Designing a nanobody against a bacterial DUF1893 domain-containing protein

How does a nanobody grip a surface that mixes exposed strand backbone, greasy side chains and acidic groups? This site on a bacterial DUF1893 domain-containing protein poses that problem: backbone needs hydrogen-bond partners, nonpolar groups need matching shapes, and charges are costly to bury.

Target sequence: MEATFEVYLNDRLIFYSNGKWLHPLFDFEEFLLKENLDPATLFVKDKIVGKAAALLLVKFDIRHVHAGVLSEPGKRVMEDYNVSFSFDRLVKRISCKTEELLVLIDDLDEAYLMLKERAHR

Starting nanobody: QVQLVESGGSLVQPGGSLRLSCAASGRISSNLLMGWFRQAPGKEREFVAAIVVELGLTNYADSAKGRFTLSRDNTKNTVYLQMNSLKPDDTAVYYCAARNGNSALLDEDSADYWGQGTQVTVSS

Predicted complex (target, then binder):
């Protein structure tokens, strides 16, 4: 994995980011809107996937994910939405404010709007 | 806001080699995608190769694989196209192109910046 966030189509890299926190995911959303690709055909590799990243990936209709580090709340999201996923390490939670803020938020649209506002996006 | 300057185009015999360079200047993001297109007389401009400058990852058109190598200068936003085993049908104007952003896809409609072009002529 060359960057912290990478997206592949048929084993070819099509999008990448070394941006911090959730900014790569919002940049990826902009890419998806511009490129007219079917998100279900894409493979996402992300170094760290917590609940926030998982909810955003589900919101974007991503169906295939590999996580370097996956949190248990993130795993639950991907299981609940039947995402095909793998990981190198599983942890109880990601140590960040968004993991705390999302403890009681499971609705995709509610999470998306809260996260987007918090990222100033 | 980004300027691209190509150099290195020349006349060369079949089987010869050339190295093209493209220097990017201006407001350059760390995630710049740079590459080369070419346009032969009477033909549409076609993709040759691209490099994700930050990562050094390359993608080649089928016509370039095995003969052309795209590389970067580690210290600046300059890329090089090493062209070996040149054939007459490689004759074209070679254009440097760039895209700011996080994309690893470079096509003619997605390129943000274009150079003026440099002529490569391969003739016997």
């Amino acid at each position: 994995m060359e960057a912290t966030f990478e997206v592949y189509l048929n084993d070819r890299l099509i999008f990448y980011s070394n941006g911090k926190w959730l900014h790569p995911l919002f940049d990826f959303e902009e890419f998806l809107l511009k490129e007219n690709l079917d998100p279900a055909t894409l493979f996402v590799k992300d170094k760290i996937v917590g609940k926030a990243a998982a909810l955003l990936l589900v919101k974007f209709d991503i169906r295939h994910v590999h996580a370097g580090v996956l949190s248990e709340p993130g795993k639950r999201v991907m299981e609940d939405y039947n995402v095909s996923f793998s990981f190198d390490r599983l942890v109880k939670r990601i140590s960040c404010k968004t993991e705390e803020l999302l403890v009681l938020i499971d609705d995709l649209d509610e999470a998306y709007l809260m996260l987007k506002e918090r990222a100033h996006r | 806001q980004v300027q691209l300057v190509e150099s290195g185009g020349s006349l060369v015999q079949p089987g010869g080699s050339l190295r093209l360079s493209c220097a990017a200047s201006g407001r350059i993001s760390s995630n710049l995608l740079m590459g080369w297109f070419r346009q032969a007389p009477g033909k549409e401009r076609e993709f040759v190769a691209a490099i994700v400058v930050e990562l050094g990852l390359t993608n080649y058109a089928d016509s370039a694989k095995g003969r052309f190598t795209l590389s970067r200068d580690n210290t600046k936003n300059t890329v090089y196209l090493q062209m070996n085993s040149l054939k007459p049908d490689d004759t074209a104007v070679y254009y440097c192109a760039a895209r700011n952003g996080n994309s690893a896809l470079l096509d003619e409609d997605s390129a943000d910046y274009w150079g003026q072009g440099t002529q490569v002529t391969v003739s016997s």

Numbering runs sequentially along each chain, without an antibody scheme. At the start, the binder's CDR3 loop pairs its backbone with target Ile14 and Tyr16, while CDR1 and CDR2 also meet that tyrosine. All structures and outcomes here are computed rather than measured, with the effect of each change inferred from a predicted interface. Each design alters the parent sequence, meaning the best binder so far, and its replacements carry forward only if it improves on that parent.

1. What is the expected affinity change for Asn31 to Asp with Glu54 to Asp? Result: a decrease. In the parent, Asn31 of CDR1 hydrogen-bonds through its backbone to target Tyr16, and Glu54 of CDR2 grazes target Tyr16 and Asn18. The new design has no reliable predicted placement. Extra negative charge may suit this acidic site poorly.

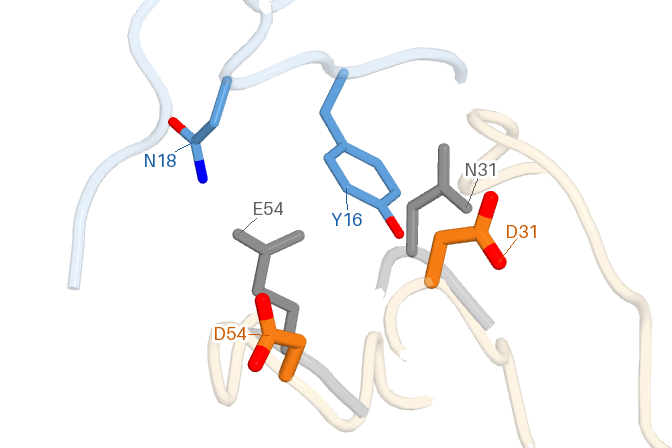
Glu54 to Asp and Asn31 to Asp, with old side chains gray, new ones orange, and target Tyr16 and Asn18 blue. Here and below, any dashes link polar atoms that lie close in one sampled model; the discussion ignores those that don't recur across predictions.

2. With Glu54 to Gly and Ala104 to Ile, is the binder predicted to become less sticky? Result: yes, less sticky. Ala104 in CDR3 rests against target Leu13 and Ile14, pairing backbones with the latter. No dependable complex emerges. A branched isoleucine could crowd that pairing, although glycine might also loosen CDR2.

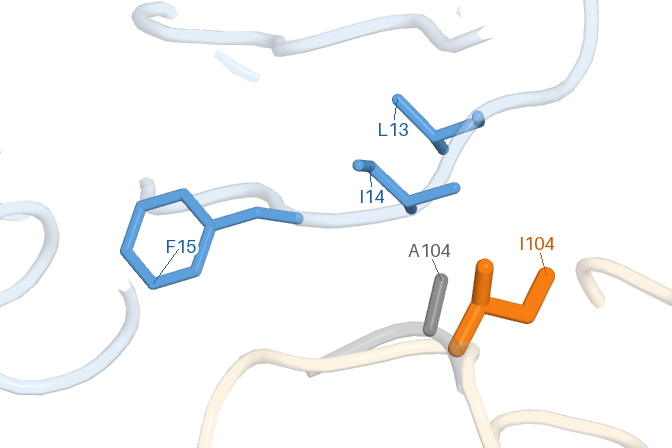
Ala104 to Ile, with target Leu13, Ile14 and Phe15.

3. What happens to modelled binding if we go with Asn102 to Ile and Ala104 to Trp? Result: it gets weaker. Asn102 lies against target Phe15 and pairs backbones with target Tyr16, so both replacements put bulk where the main chains meet. The new arrangement is uncertain, but crowding is a plausible cause.

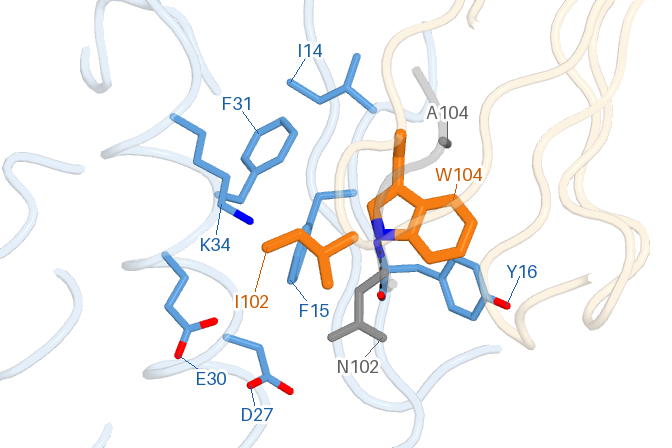
Ala104 to Trp and Asn102 to Ile, with target Ile14, Phe15, Tyr16 and Phe31.

4. What affinity change is expected from Asn31 to Asp with Asn102 to Tyr? Result: a decrease. Both asparagines bond to target Tyr16 through their backbones. Such bonds can in principle survive a replacement, yet this binder finds no convincing position. Either the added charge or the large ring could be responsible.

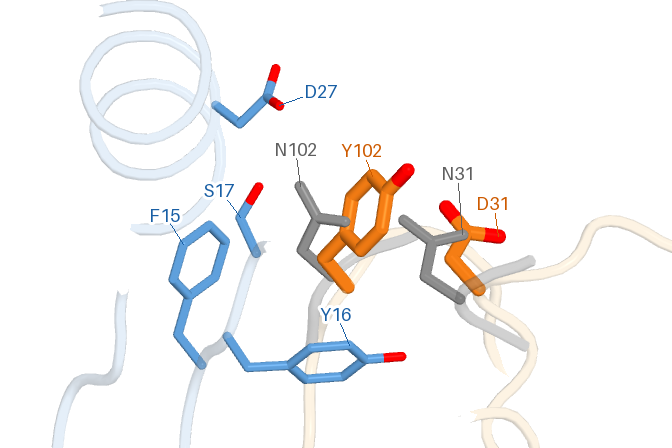
Asn102 to Tyr and Asn31 to Asp, with target Phe15, Tyr16, Ser17 and Asp27.

5. With Glu54 to Ser and Leu105 to Ile, does the modelled binder become less sticky? Result: no, it becomes far stickier, and this is the new parent sequence. Ser54 brushes target Met1 instead of target Tyr16 and Asn18, while Ile105 in CDR3 keeps leucine's contacts with target Ile14 and Phe31. The gains appear elsewhere: binder Leu57 meets target Leu13, binder Asn59 hydrogen-bonds to that residue's backbone, and the backbone of binder Gly101 bonds to target Tyr16. Shedding a negative charge, reshaping a greasy side chain, or both may let the loops settle better.

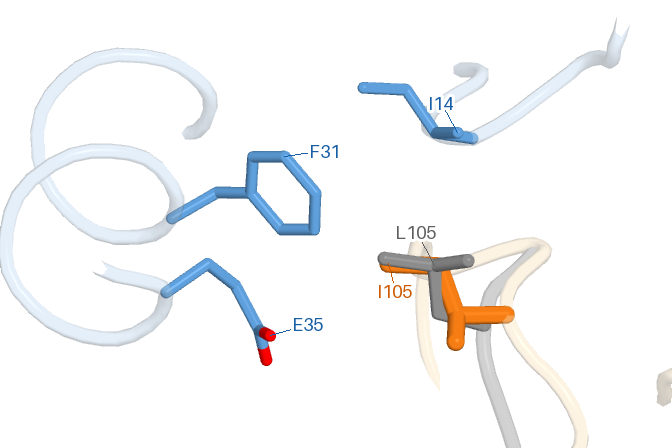
Leu105 to Ile, with target Ile14, Phe31 and Glu35.

6. What happens to predicted binding with Asn59 to Glu and Asn102 to Tyr? Result: it gets much weaker. Asn59 in CDR2 leans on target Arg12 and bonds to the backbone of target Leu13. Glutamate might attract the arginine, but it lacks asparagine's hydrogen-bond donor. No trustworthy structure is available to check this, and Tyr102 is again a suspect.

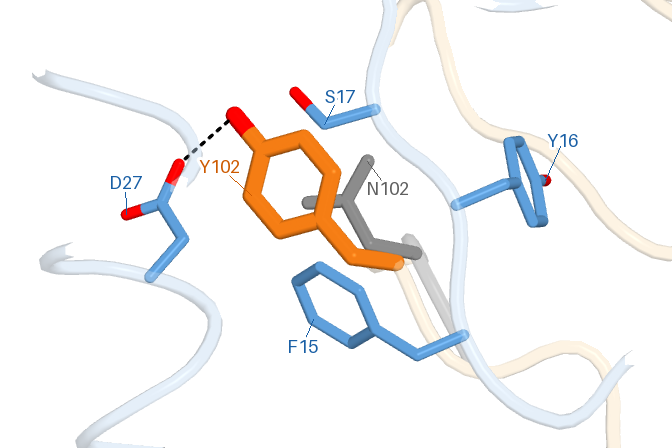
Asn102 to Tyr, with target Phe15, Tyr16, Ser17 and Asp27.

7. What is the expected affinity change for Ser54 to Thr with Ile105 to Phe? Result: a large decrease. Ser54 hardly reaches the target, whereas Ile105 nestles against target Ile14 and Phe31. A rigid ring may be too big there, though the complex is too uncertain to show this or to clear threonine.

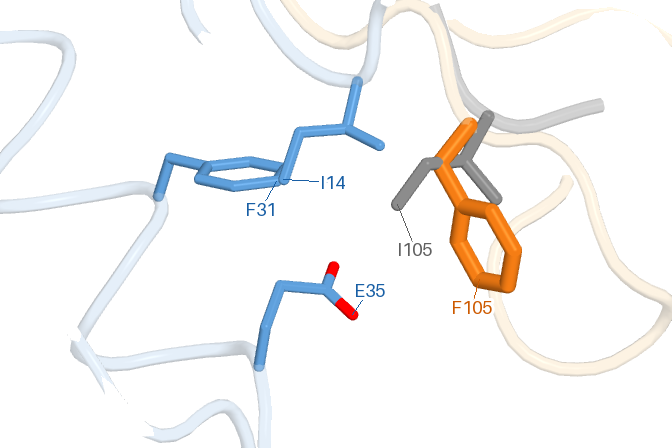
Ile105 to Phe, with target Ile14, Phe31 and Glu35.

8. With Leu32 to Ile and Leu55 to Tyr, is the binder predicted to lose stickiness? Result: yes, a great deal. Leu32 in CDR1 only skims target Tyr16, while Leu55 in CDR2 sits against target Met1, Ala3 and Tyr16. The design cannot be placed reliably. Burying tyrosine's hydroxyl may be costly, or isoleucine may disturb CDR1.

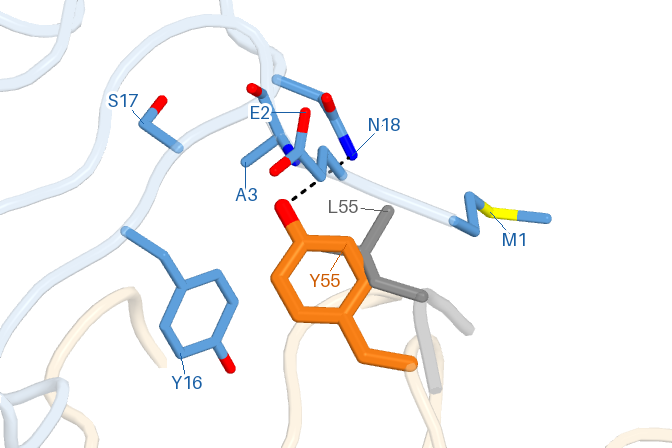
Leu55 to Tyr, with target Met1, Ala3, Tyr16 and Asn18.

9. What happens to computed binding if we go with Leu55 to Val and Ile105 to Leu? Result: it weakens sharply. No well-defined complex remains. The shorter valine may fail to span target Met1, Ala3 and Tyr16, and restoring Leu105 undoes one of the replacements adopted in design 5.

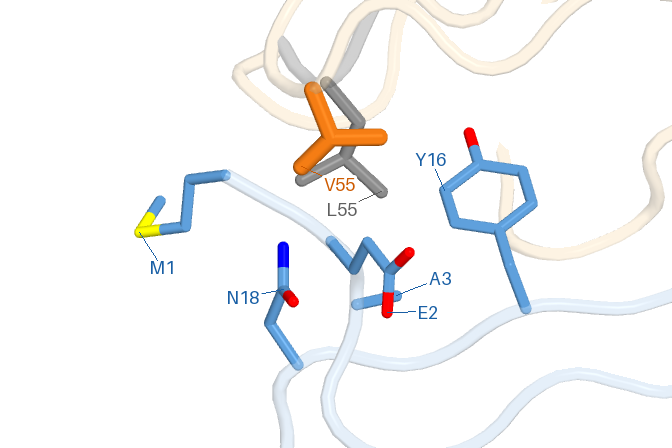
Leu55 to Val, with target Met1, Ala3 and Tyr16.

10. What affinity change is expected from Leu55 to Phe with Asn100 to Gln? Result: a large increase, and both enter the parent sequence. Phe55 keeps leucine's contacts with target Met1, Ala3 and Tyr16 and adds target Glu2 and Asn18. A broad nonpolar ring plausibly covers this patch more fully. Position 100 in CDR3 makes no lasting contact before or after, but an effect on loop shape cannot be excluded.

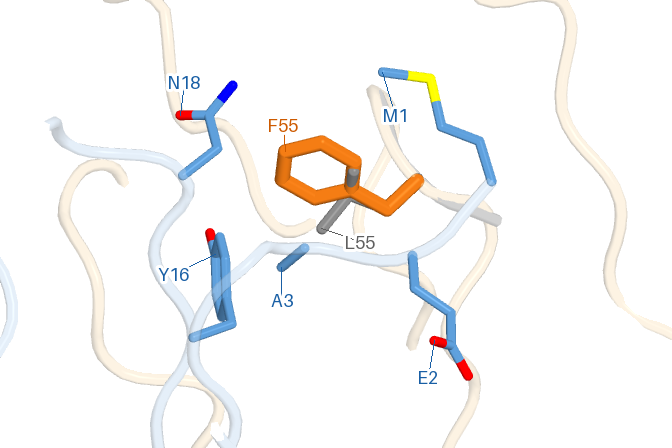
Leu55 to Phe, with target Met1, Glu2, Ala3, Tyr16 and Asn18.

11. With Leu57 to Val and Gly101 to Asp, does the modelled binder become less sticky? Result: yes, less sticky. Val57 still touches target Leu13 but no longer reaches target Glu6, and Asp101 loses glycine's backbone bond to target Tyr16. Binder Asn31 regains its bond to that tyrosine, while binder Asn59 loses its bond to target Leu13. Leucine's reach and glycine's flexibility may both help seat the loops.

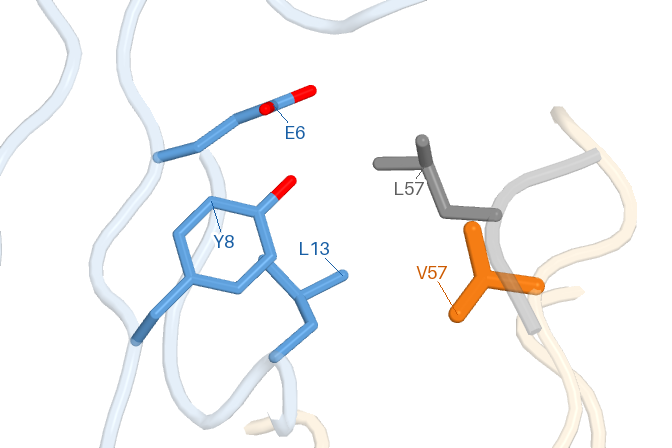
Leu57 to Val, with target Glu6, Tyr8 and Leu13.

12. What happens to predicted binding with Asn59 to Gly and Ser103 to Ala? Result: it gets much weaker. Glycine removes the side chain that meets target Arg12 and bonds to target Leu13. Alanine strips the hydroxyl from a CDR3 residue resting on target Phe31. The first loss looks more serious chemically, but no credible complex is available to confirm that.

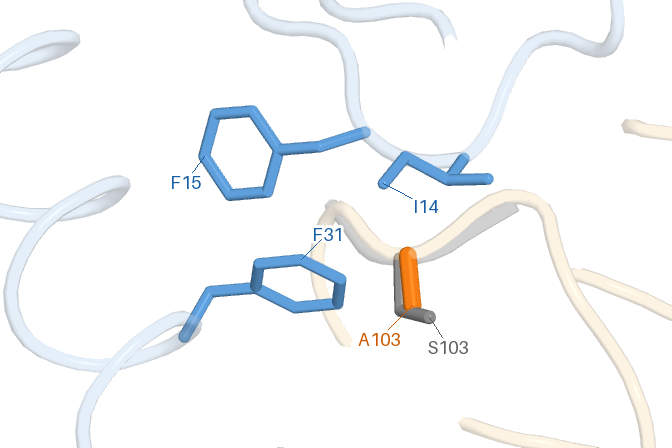
Ser103 to Ala, with target Ile14, Phe15 and Phe31.

13. What is the expected affinity change for Val52 to Leu with Ala104 to Glu? Result: a large decrease. Val52 in CDR2 presses on target Tyr16, and Ala104 now tucks against target Leu13, Ile14 and Tyr16. The new contacts are unresolved. Glutamate probably brings unwelcome size and charge to a largely nonpolar spot, and leucine may add crowding.

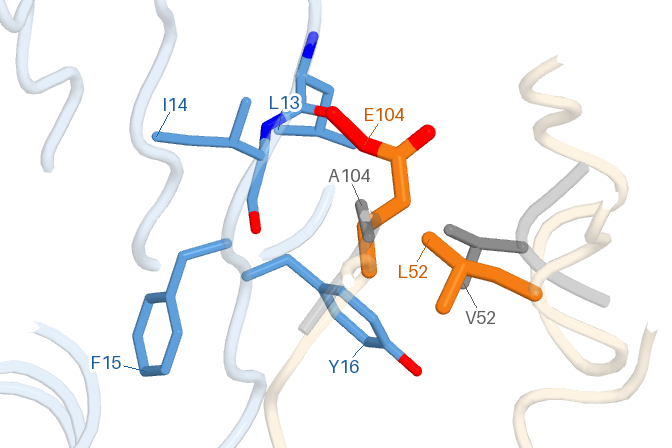
Ala104 to Glu and Val52 to Leu, with target Leu13, Ile14, Phe15 and Tyr16.

14. With Leu32 to His and Val52 to Leu, is the binder predicted to become less sticky? Result: yes, much less. Both positions border target Tyr16 in the parent, and the variant has no clear docking position. A second loss involving Leu52 hints that space is tight, although the more polar histidine could itself unsettle CDR1.

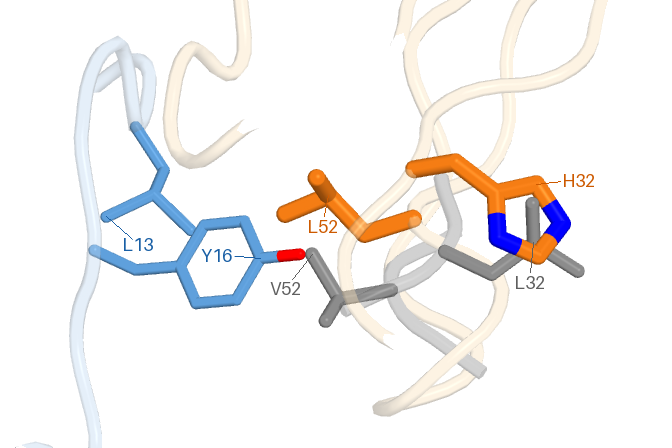
Val52 to Leu and Leu32 to His, with target Leu13 and Tyr16.

15. What happens to modelled binding if we go with Phe55 to Arg and Ser103 to Ala? Result: it gets far weaker. Ala103 still touches target Phe31. Arg55 trades the ring's broad packing for a hydrogen bond to the backbone of target Met1 and a salt bridge with target Glu6. Binder Arg99 also pairs with target Glu35, but like charges approach: Arg99 nears target Lys34, and binder Asp107 nears target Glu35. Binder Asn59 and Gly101 lose their hydrogen bonds, and binder Leu57 leaves target Glu6. The new salt bridges apparently cannot repay these costs.

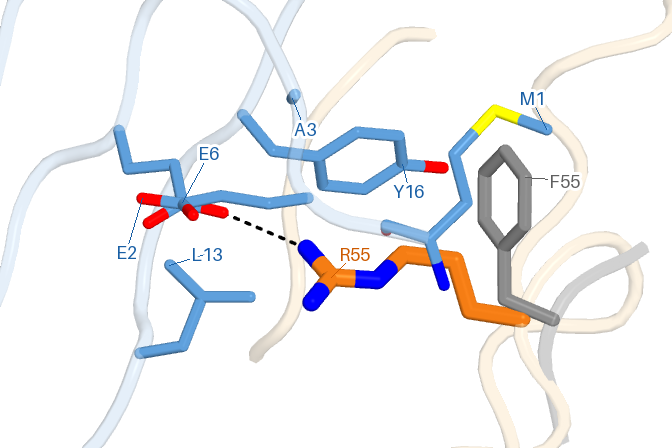
Phe55 to Arg, with the old binder laid onto the new pose, beside target Met1, Glu2, Glu6 and Tyr16.

16. What affinity change is expected from Leu33 to Met with Ser110 to Thr? Result: an increase, and both join the parent sequence. Met33 in CDR1 grazes target Tyr16 just as leucine does, and position 110 in CDR3 has no persistent contact in either form. The contacts do not explain this gain.

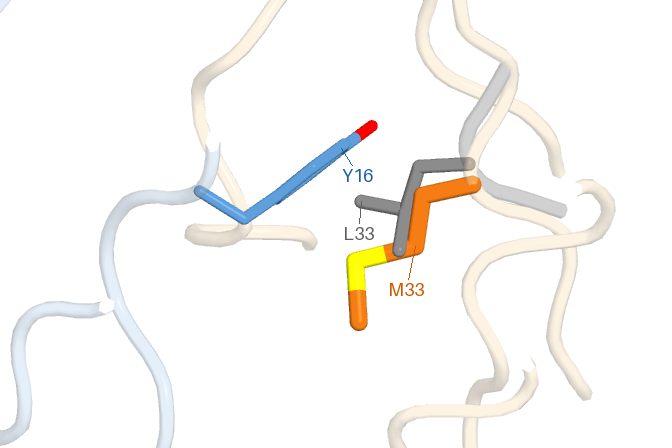
Leu33 to Met, with target Tyr16.

17. With Ser103 to Tyr and Ala104 to Val, does the modelled binder lose stickiness? Result: yes, a great deal. These small residues sit where CDR3 runs closely past target Phe31 and Ile14. Enlarging both leaves the binder's placement in doubt, perhaps because the backbones can no longer approach and pair.

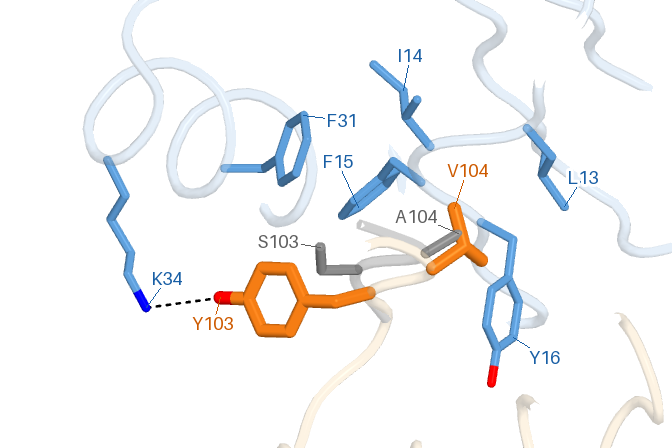
Ala104 to Val and Ser103 to Tyr, with target Leu13, Ile14, Tyr16 and Phe31.

18. What happens to predicted binding with Phe55 to Pro and Gly101 to Leu? Result: it gets much weaker. Proline removes the aromatic face lying against target Met1, Ala3 and Tyr16, while leucine restricts a backbone that bonds to that tyrosine. Either could explain why no dependable complex forms in the prediction.

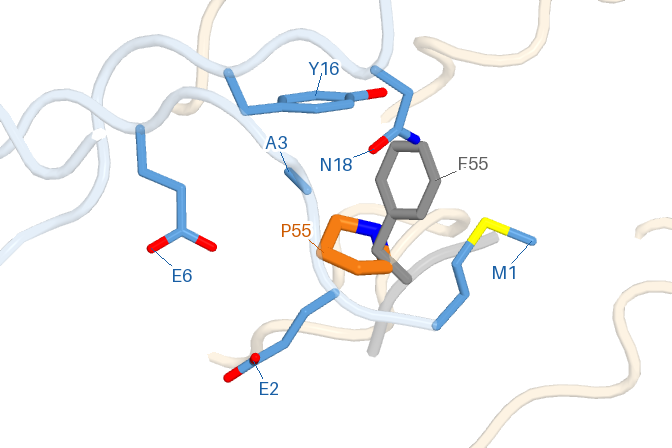
Phe55 to Pro, with target Met1, Glu2, Ala3, Tyr16 and Asn18.

The best overall is design 16, predicted to bind far better than the start and with a confidently modelled interface. It carries Leu33 to Met, Glu54 to Ser, Leu55 to Phe, Asn100 to Gln, Leu105 to Ile and Ser110 to Thr.

Final nanobody: QVQLVESGGSLVQPGGSLRLSCAASGRISSNLMMGWFRQAPGKEREFVAAIVVSFGLTNYADSAKGRFTLSRDNTKNTVYLQMNSLKPDDTAVYYCAARQGNSAILDEDTADYWGQGTQVTVSS

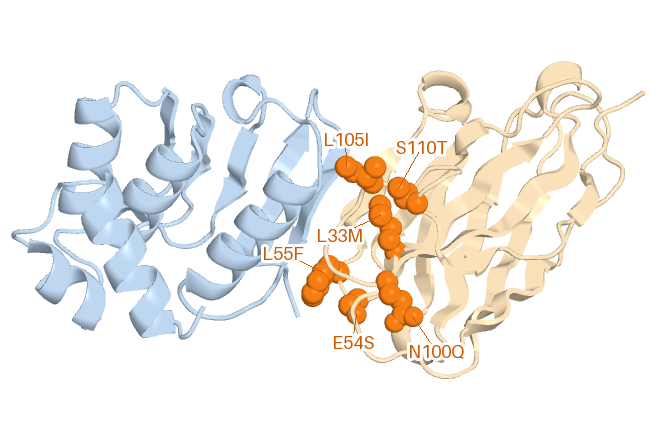
The whole final complex, with the target pale blue, the binder pale orange, and side chains that differ from the start as orange spheres.

What, then, does this target want? Every replacement comes paired with another, so preferences at single positions remain inferences. The predictions favor a compact CDR3 along the target strand: flexible Gly101 bonding to target Tyr16, Asn102 and Ala104 pairing backbones with target Tyr16 and Ile14, small Ser103 against target Phe31, and aliphatic Ile105 against target Ile14, Phe31 and Glu35.

In CDR2, they favor compact Val52 on target Tyr16, the nonpolar ring of Phe55 between that tyrosine and the target's N-terminus, Leu57 reaching target Glu6 and Leu13, and the amide of Asn59 bonding to the backbone of target Leu13. Binder Met33, Ser54, Gln100 and Thr110 accompany gains with little or no direct contact.

The predictions disfavor designs that add bulk at binder positions 52 or 101 through 104, shorten 57 or 59, put a ring at 105, or add negative charge at the interface. Those with a small, charged or hydroxyl-bearing residue at 55 also fare poorly, even when a new salt bridge forms.